Substitutions in a nanobody against an AraC family transcriptional regulator

The chemical problem at this site is how to cover a stretch of β-strands that is rich in charges of both signs. Arginines cluster in one part, acidic side chains in another, and valine, alanine and tyrosine supply a modest nonpolar surface. The target is an AraC family transcriptional regulator from Wenzhouxiangella sp. XN24, possibly a single domain of it, and the binder is a 124-residue nanobody. All structures and binding outcomes here are computed, not measured.

Target sequence: MAALPPAHAEETAADAELRALKQELVALNRELFLLEEELLFPASTQVAVYLSLDVGKYFALDAVELSIDDRQVAKYLYTERELDALRRGGVHRLYVGNIKSGSHELVAVLTGRGPQGREYRRATSLDFEKGLGPQQLELVLSDSEALQQPDFVVRAWE

Starting nanobody: QVQLVESGGSLVQPGGSLRLSCAASGRTRVILSMGWFRQAPGKEREFVAAILWSNDSTNYADSAKGRFTLSRDNTKNTVYLQMNSLKPDDTAVYYCAASHTERVTLTLGDVDYWGQGTQVTVSS

Modelled complex:
Amino acid sequence: MAALPPAHAEETAADAELRALKQELVALNRELFLLEEELLFPASTQVAVYLSLDVGKYFALDAVELSIDDRQVAKYLYTERELDALRRGGVHRLYVGNIKSGSHELVAVLTGRGPQGREYRRATSLDFEKGLGPQQLELVLSDSEALQQPDFVVRAWE
Amino acid sequence: QVQLVESGGSLVQPGGSLRLSCAASGRTRVILSMGWFRQAPGKEREFVAAILWSNDSTNYADSAKGRFTLSRDNTKNTVYLQMNSLKPDDTAVYYCAASHTERVTLTLGDVDYWGQGTQVTVSS
């Protein structure tokens, strides 16, 4: 279910409903991952990083590179089938590992194609505090209508 | 946070040379492009040159081509602008700029971090 959004100046009611359904699917996938992690992985020092898409117009994702505290922890190249699943509300678990308590920095570098098919590469980051329980972080790729370009944000799940 | 510190600005005679440097510190892994802008008194800040962090590709404004060379040393956190054949028109405050976006031609809107500037004056 990969609906193209309308032109950035207008969005139809059908397009808005499709976007809302996609967001509900993303939320459901988050809940399923949390349940799976509670069943399969002890929680104490774990950190997990997920990726979700809410882009359609300004960015076609090719690859992501993740680093924590200047150490590369993941590098992933997406196939078209994987991207189709993400566009339909899938969530990709990019990294699961263990880190010490304290302050950390996650940096993500995303590579893909912009609106005119040109290569587009941009970095985003998050400072986070790791406690004694598991930490889930999500890299969300969305569109910025104001800037007519993609917006890449890393945030913690609550 | 990224901090950019420029140095090397001074007074030179026409035809002279200067080398500007800009050291980046802090969370530098988010930098994908760096470069230089300049602002002459009473004028808008304008692009001079930029370099890509990934492959050292460079681009120059027309006013700089052939006279200025942008390079990066082995530390990868410092860029240099070698300015040769300086003219009075090159008189300006030169600002280091860095971006989270990989682009060889930076607009003002592309720039995520600015330095405080270094004065270059070309006069006899």

Numbering runs sequentially along each chain, without an antibody scheme. Target residues are always labelled as such; all others are the nanobody's. In the starting model, CDR1 reaches the acidic region around target D70, E105 and D127, while CDR3 pairs with the strand running from target Y120 to A123. Each variant is built on the template, meaning the best design so far.

1. The substitutions are H to W at position 100, T to S at 101 and R to T at 103. H100 lies against target R122 and shares a backbone hydrogen bond with target A123, T101 touches target Y120 and R122, and R103 only grazes the surface. The predicted interface is far worse than the template's. No reliable pose emerges, so the cause cannot be located.

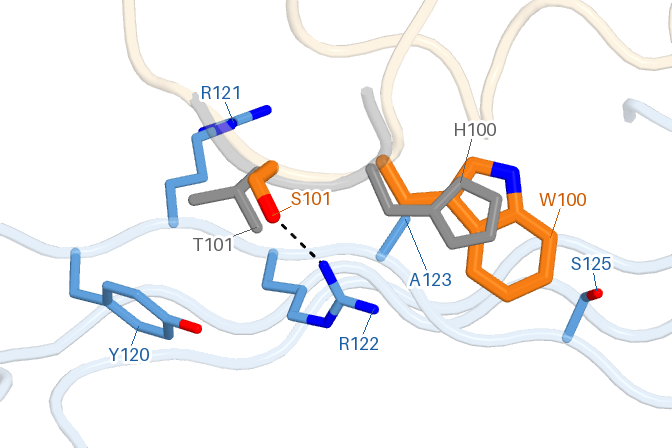
H to W at 100 and T to S at 101 near target Y120, R122 and A123, with old side chains gray, new ones orange and target residues blue. Only one of the repeated predictions is pictured each time, with dashes for its possible hydrogen bonds; the text follows the consensus of the predictions, so the two can differ.

2. This variant combines R to S at position 29 with T to G at 101. R29 rests on target D70 and V107, while T101 rests on target Y120 and hydrogen-bonds to target R122. The predicted affinity declines. The nanobody's placement is uncertain, but both substitutions remove side-chain atoms, so lost packing is plausible.

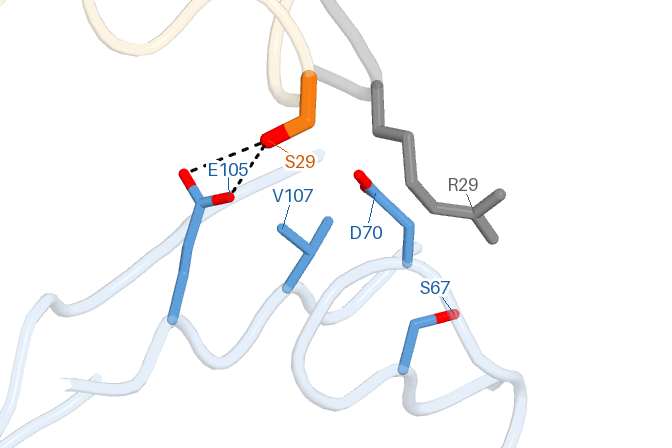
R to S at 29, near target S67, D70, E105 and V107.

3. Next come L to I at position 32 and D to E at 112. L32 lies across target R121, R122 and A123, and D112 forms a salt bridge with target R122. Relative to the template, modelled binding deteriorates. There is no dependable pose to inspect; since hydrophobicity and charge are preserved, shape or reach may matter at one or both positions.

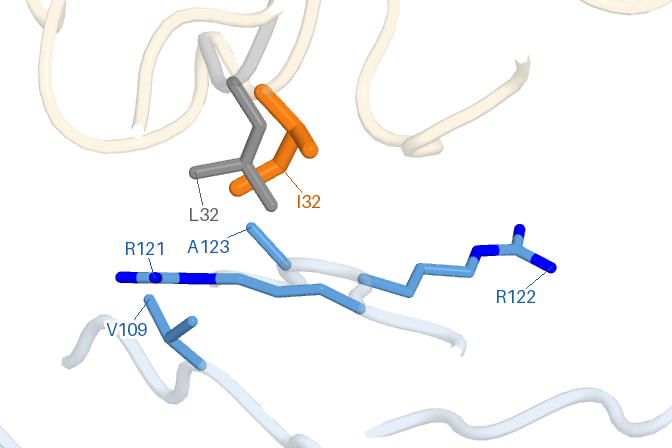
L to I at 32, beside target V109, R121, R122 and A123.

4. Here T to Q at position 101 accompanies D to Y at 112. Both original residues make polar contacts with target R122, and T101 also touches target Y120. The interface is expected to be much poorer than the template's. The geometry is unresolved. Tyrosine cannot keep the salt bridge, but its effect is inseparable from the glutamine's.

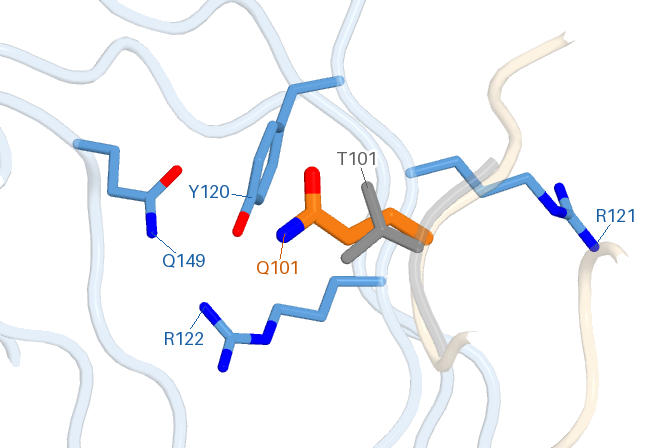
T to Q at 101, with target Y120, R121, R122 and Q149.

5. The sole substitution is T to P at position 101, where threonine contacts target Y120 and R122. For this variant, computed affinity falls. No pose is trustworthy, though both neighbours, H100 and E102, pair with the target backbone in the template, and proline probably suits such a strand poorly.

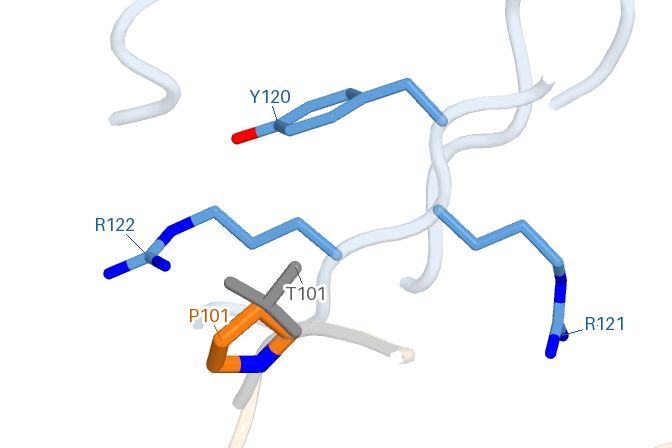
T to P at 101, beside target Y120, R121 and R122.

6. The same threonine, with its hydrogen bond to target R122, is replaced again: T to L at position 101. Predicted binding improves greatly, and this variant becomes the template. L101 packs against target Y120 and R122, while R29 gains packing with target S67, and H100 with target A123. Covering the aromatic ring and the arginine's aliphatic stem is probably worth more than the lost hydrogen bond, for which water can compete.

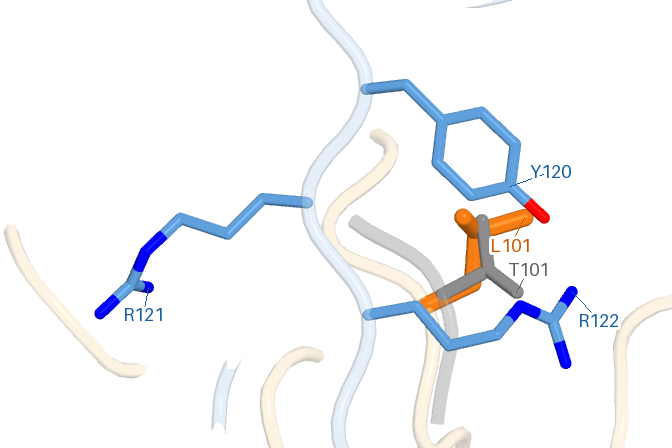
T to L at 101, beside target Y120, R121 and R122.

7. This variant carries R to I at position 29, E to Q at 102 and R to F at 103. R29 now forms a salt bridge with target D70, E102 engages target R121 through backbone and side chain, and R103 brushes target Y120. The modelled interface is far worse than the template's. No convincing pose results. Lost charge pairing could contribute, but no single substitution can be blamed.

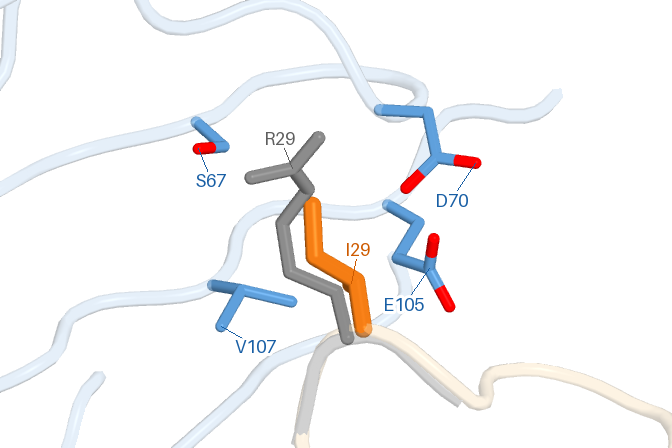
R to I at 29, overlaid on the earlier design's pose, near target S67, D70, E105 and V107.

8. R to L at position 29 is paired with H to F at 100. R29 contacts target S67, D70 and V107, and H100 sits against target A123. The predicted affinity declines. L29 still touches target D70 and V107, without the polar bonds. F100 keeps the backbone hydrogen bond and reaches target R122, which loses contact with L101 but gains a salt bridge with D112. These mixed changes do not single out a cause.

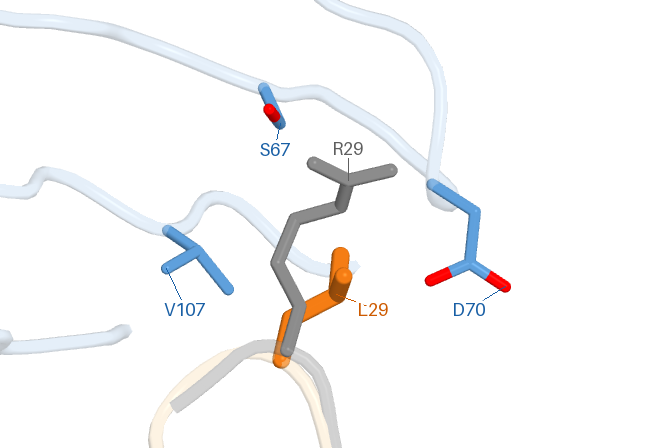
R to L at 29, near target S67, D70 and V107.

9. In CDR1, R to K at position 29 comes with V to I at 30. Both original residues touch target V107, and R29 also bonds to target D70. Against the template, expected binding weakens. K29 retains only packing with target D70, while I30 touches target V107 and A123. Keeping the positive charge does not preserve the salt bridge here, although the bulkier isoleucine may equally be responsible for the decline.

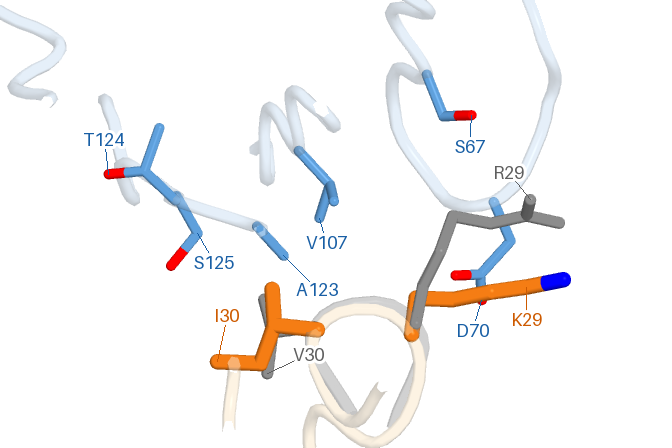
R to K at 29 and V to I at 30, with target D70, V107 and A123.

10. The substitutions are L to I at position 32 and L to Y at 101. Between them, these leucines cover target Y120 through A123. The predicted interface is much worse than the template's, and the pose is indeterminate. Either earlier branching at 32 or a rigid ring at 101 might fit this strand less well.

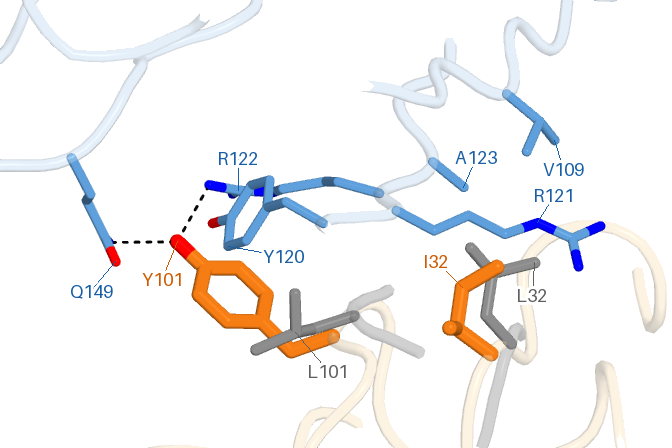
L to I at 32 and L to Y at 101, along target Y120, R121, R122 and A123.

11. CDR3 receives L to I at position 101, E to N at 102 and R to Q at 103. L101 lies on target Y120 and R122, E102 pairs with target R121, and R103 makes only glancing contact. Computed affinity drops steeply. With no credible pose, altered packing and the missing carboxylate remain only candidate explanations.

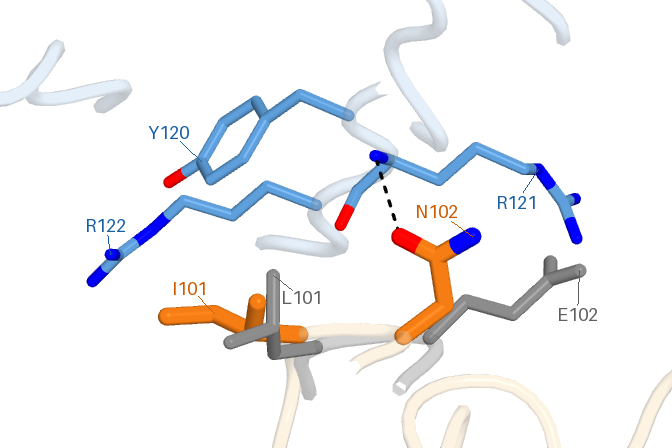
L to I at 101 and E to N at 102, beside target Y120, R121 and R122.

12. R to L at position 29 now appears alone, replacing the arginine that bonds to both the side chain and backbone of target D70. Predicted binding persists essentially unchanged, and the template stays. L29 rests on target D70 and V107, so nonpolar packing apparently can stand in for those bonds. This points to F100, at least alongside L29, as the liability in variant 8.

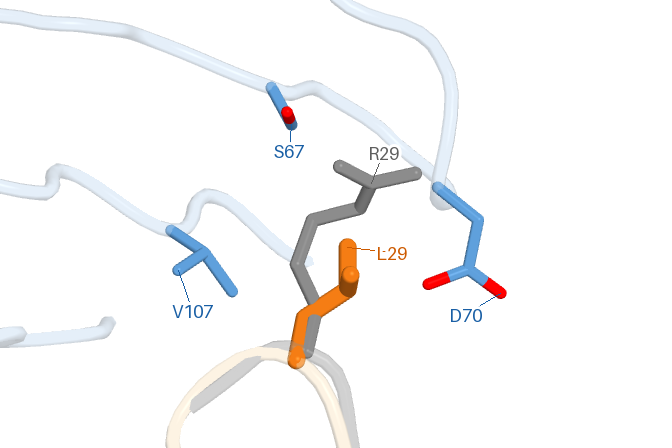
R to L at 29, with target S67, D70 and V107.

13. R to N at position 29 joins E to Y at 102. The original residues form salt bridges with target D70 and R121, respectively. The interface is predicted to be far worse than the template's. N29 hydrogen-bonds to target D70, and Y102 keeps the backbone pairing and packing with target R121, but both salt bridges disappear. Since the one at 29 is dispensable in variant 12, position 102 is the likelier cause, though it is not isolated.

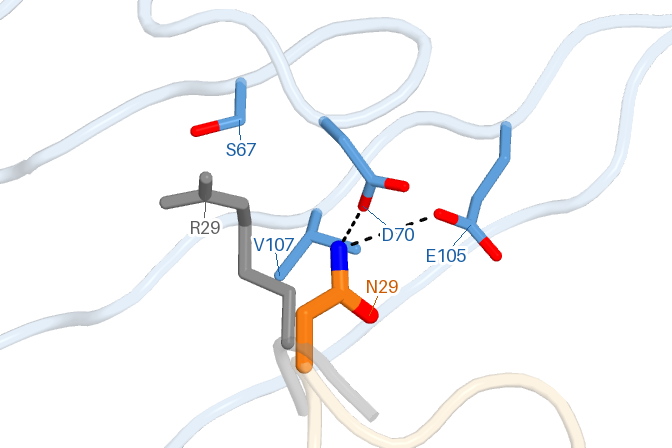
R to N at 29, near target S67, D70, E105 and V107.

14. The only substitution is R to Y at position 103, where arginine just skims target Y120. The modelled affinity declines sharply. Y103 gains a hydrogen bond to target R118, while R29 loses its bond to the backbone of target D70. These contacts do not explain so large an effect; perhaps R103 influences the loop's conformation.

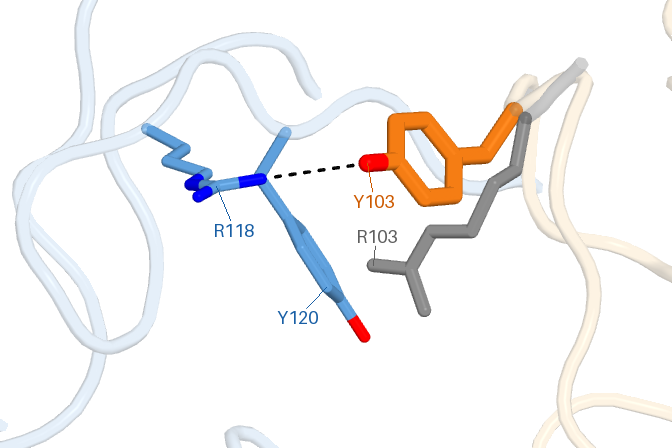
R to Y at 103, beside target R118 and Y120.

15. This variant has R to L at position 27, R to L at 29 and S to N at 54. R27 bonds to target E105, S125 and D127, R29 pairs with target D70, and S54 scarcely reaches target R121. Relative to the template, predicted binding deteriorates severely. The leucines keep some packing but no polar bonds, N54 remains marginal, and L101 loses target R122. Leaving the acidic region without polar partners is a plausible cost.

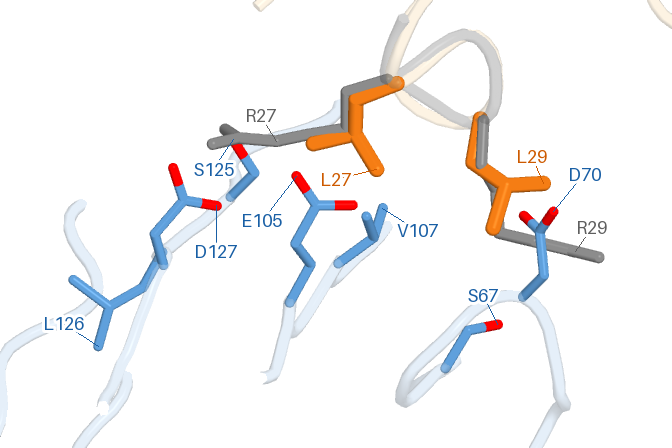
R to L at both 27 and 29, with target D70, E105, V107, S125 and D127.

16. The substitutions are D to G at position 56, H to F at 100 and T to D at 105. H100 contacts target A123, whereas D56 and T105 have no persistent partner. The predicted interface is better than the template's, and all three are carried forward. D105 forms a salt bridge with target R118, possibly offsetting the like charge of R103, now nearby. F100 packs against target R122 in place of L101, G56 stays out of contact, and R29 picks up a salt bridge with target E105. Given variant 8, the new charge pair at D105 is a more attractive explanation than the phenylalanine, but none is tested alone.

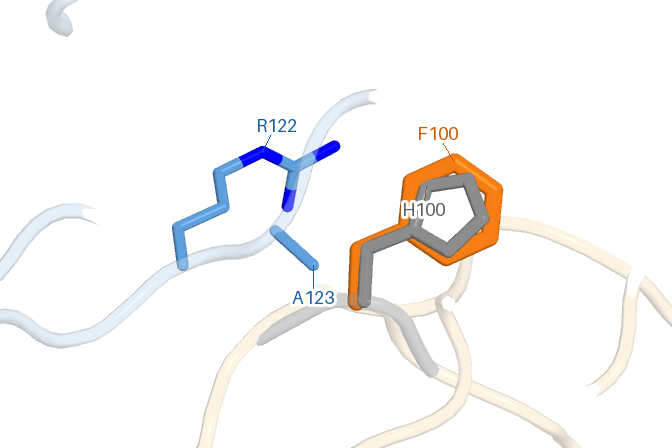
H to F at 100, beside target R122 and A123.

17. R to N at position 27 accompanies V to S at 30. In this template, R27 bonds to target S125 and D127, and V30 lies against target V107, A123 and S125. The predicted affinity improves, making this the template. N27 hydrogen-bonds to target E105 and D127, while S30 takes over the bond to target S125. Short polar side chains seem to suit this patch together, though their separate contributions are unknown.

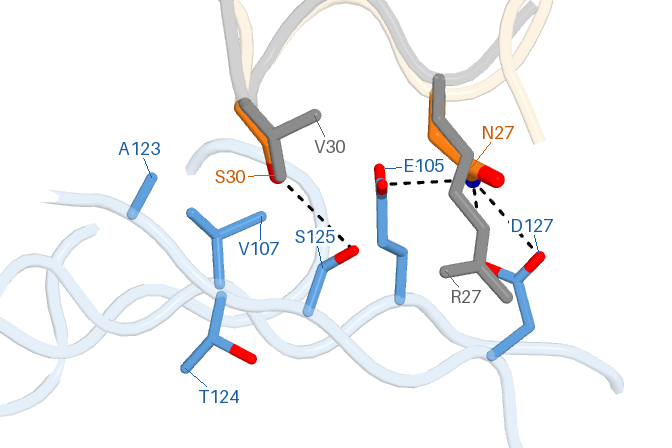
R to N at 27 and V to S at 30, with target E105, V107, S125 and D127.

18. R to T at position 29 is combined with E to Q at 102. R29 forms salt bridges with target D70 and E105, as E102 does with target R121. Compared with the template, computed binding deteriorates. T29 merely touches target D70, while Q102 keeps the backbone pairing and hydrogen-bonds to target R121. Neutral contacts apparently fail to replace the charge pairing at one or both positions.

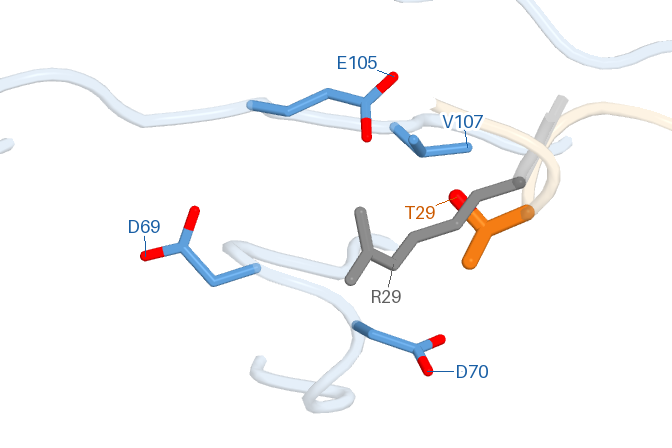
R to T at 29, near target D69, D70, E105 and V107.

The best design overall is variant 17, which differs from the start by N27, S30, G56, F100, L101 and D105. It is predicted to bind far better than the starting nanobody, with a confidently modelled interface.

Final sequence: QVQLVESGGSLVQPGGSLRLSCAASGNTRSILSMGWFRQAPGKEREFVAAILWSNGSTNYADSAKGRFTLSRDNTKNTVYLQMNSLKPDDTAVYYCAASFLERVDLTLGDVDYWGQGTQVTVSS

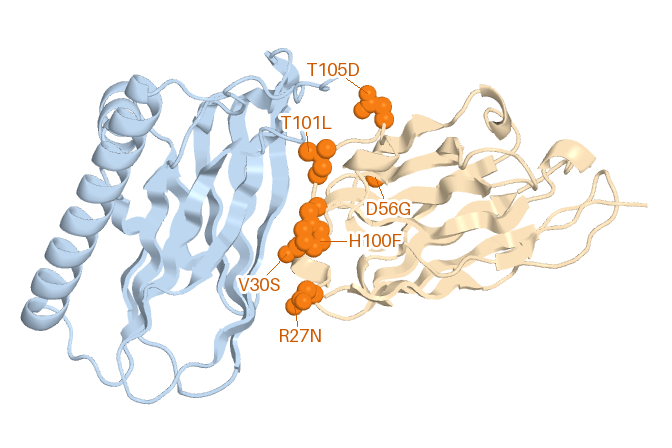
The final complex, with the target pale blue, the nanobody pale orange and side chains that differ from the start as orange spheres.

The predictions favor a CDR3 whose backbone at 100 and 102 pairs with target A123 and R121. The clearest side-chain preference is leucine at 101, against target Y120, with L32 and F100 supplying neighbouring nonpolar cover in the best design. Around these, carboxylates at 102, 105 and 112 meet target R121, R118 and R122, respectively. In CDR1, the models favor small hydrogen-bonding residues together at 27 and 30. Arginine at 29 complements target D70 and E105, although leucine does about as well in the template where it is tried alone.

The predictions argue directly against proline at 101 and tyrosine at 103. More tentatively, because the evidence comes from combined substitutions, they disfavor removing the carboxylate at 102, altering L32 or D112, and making both 27 and 29 nonpolar where they face the target's acidic side chains.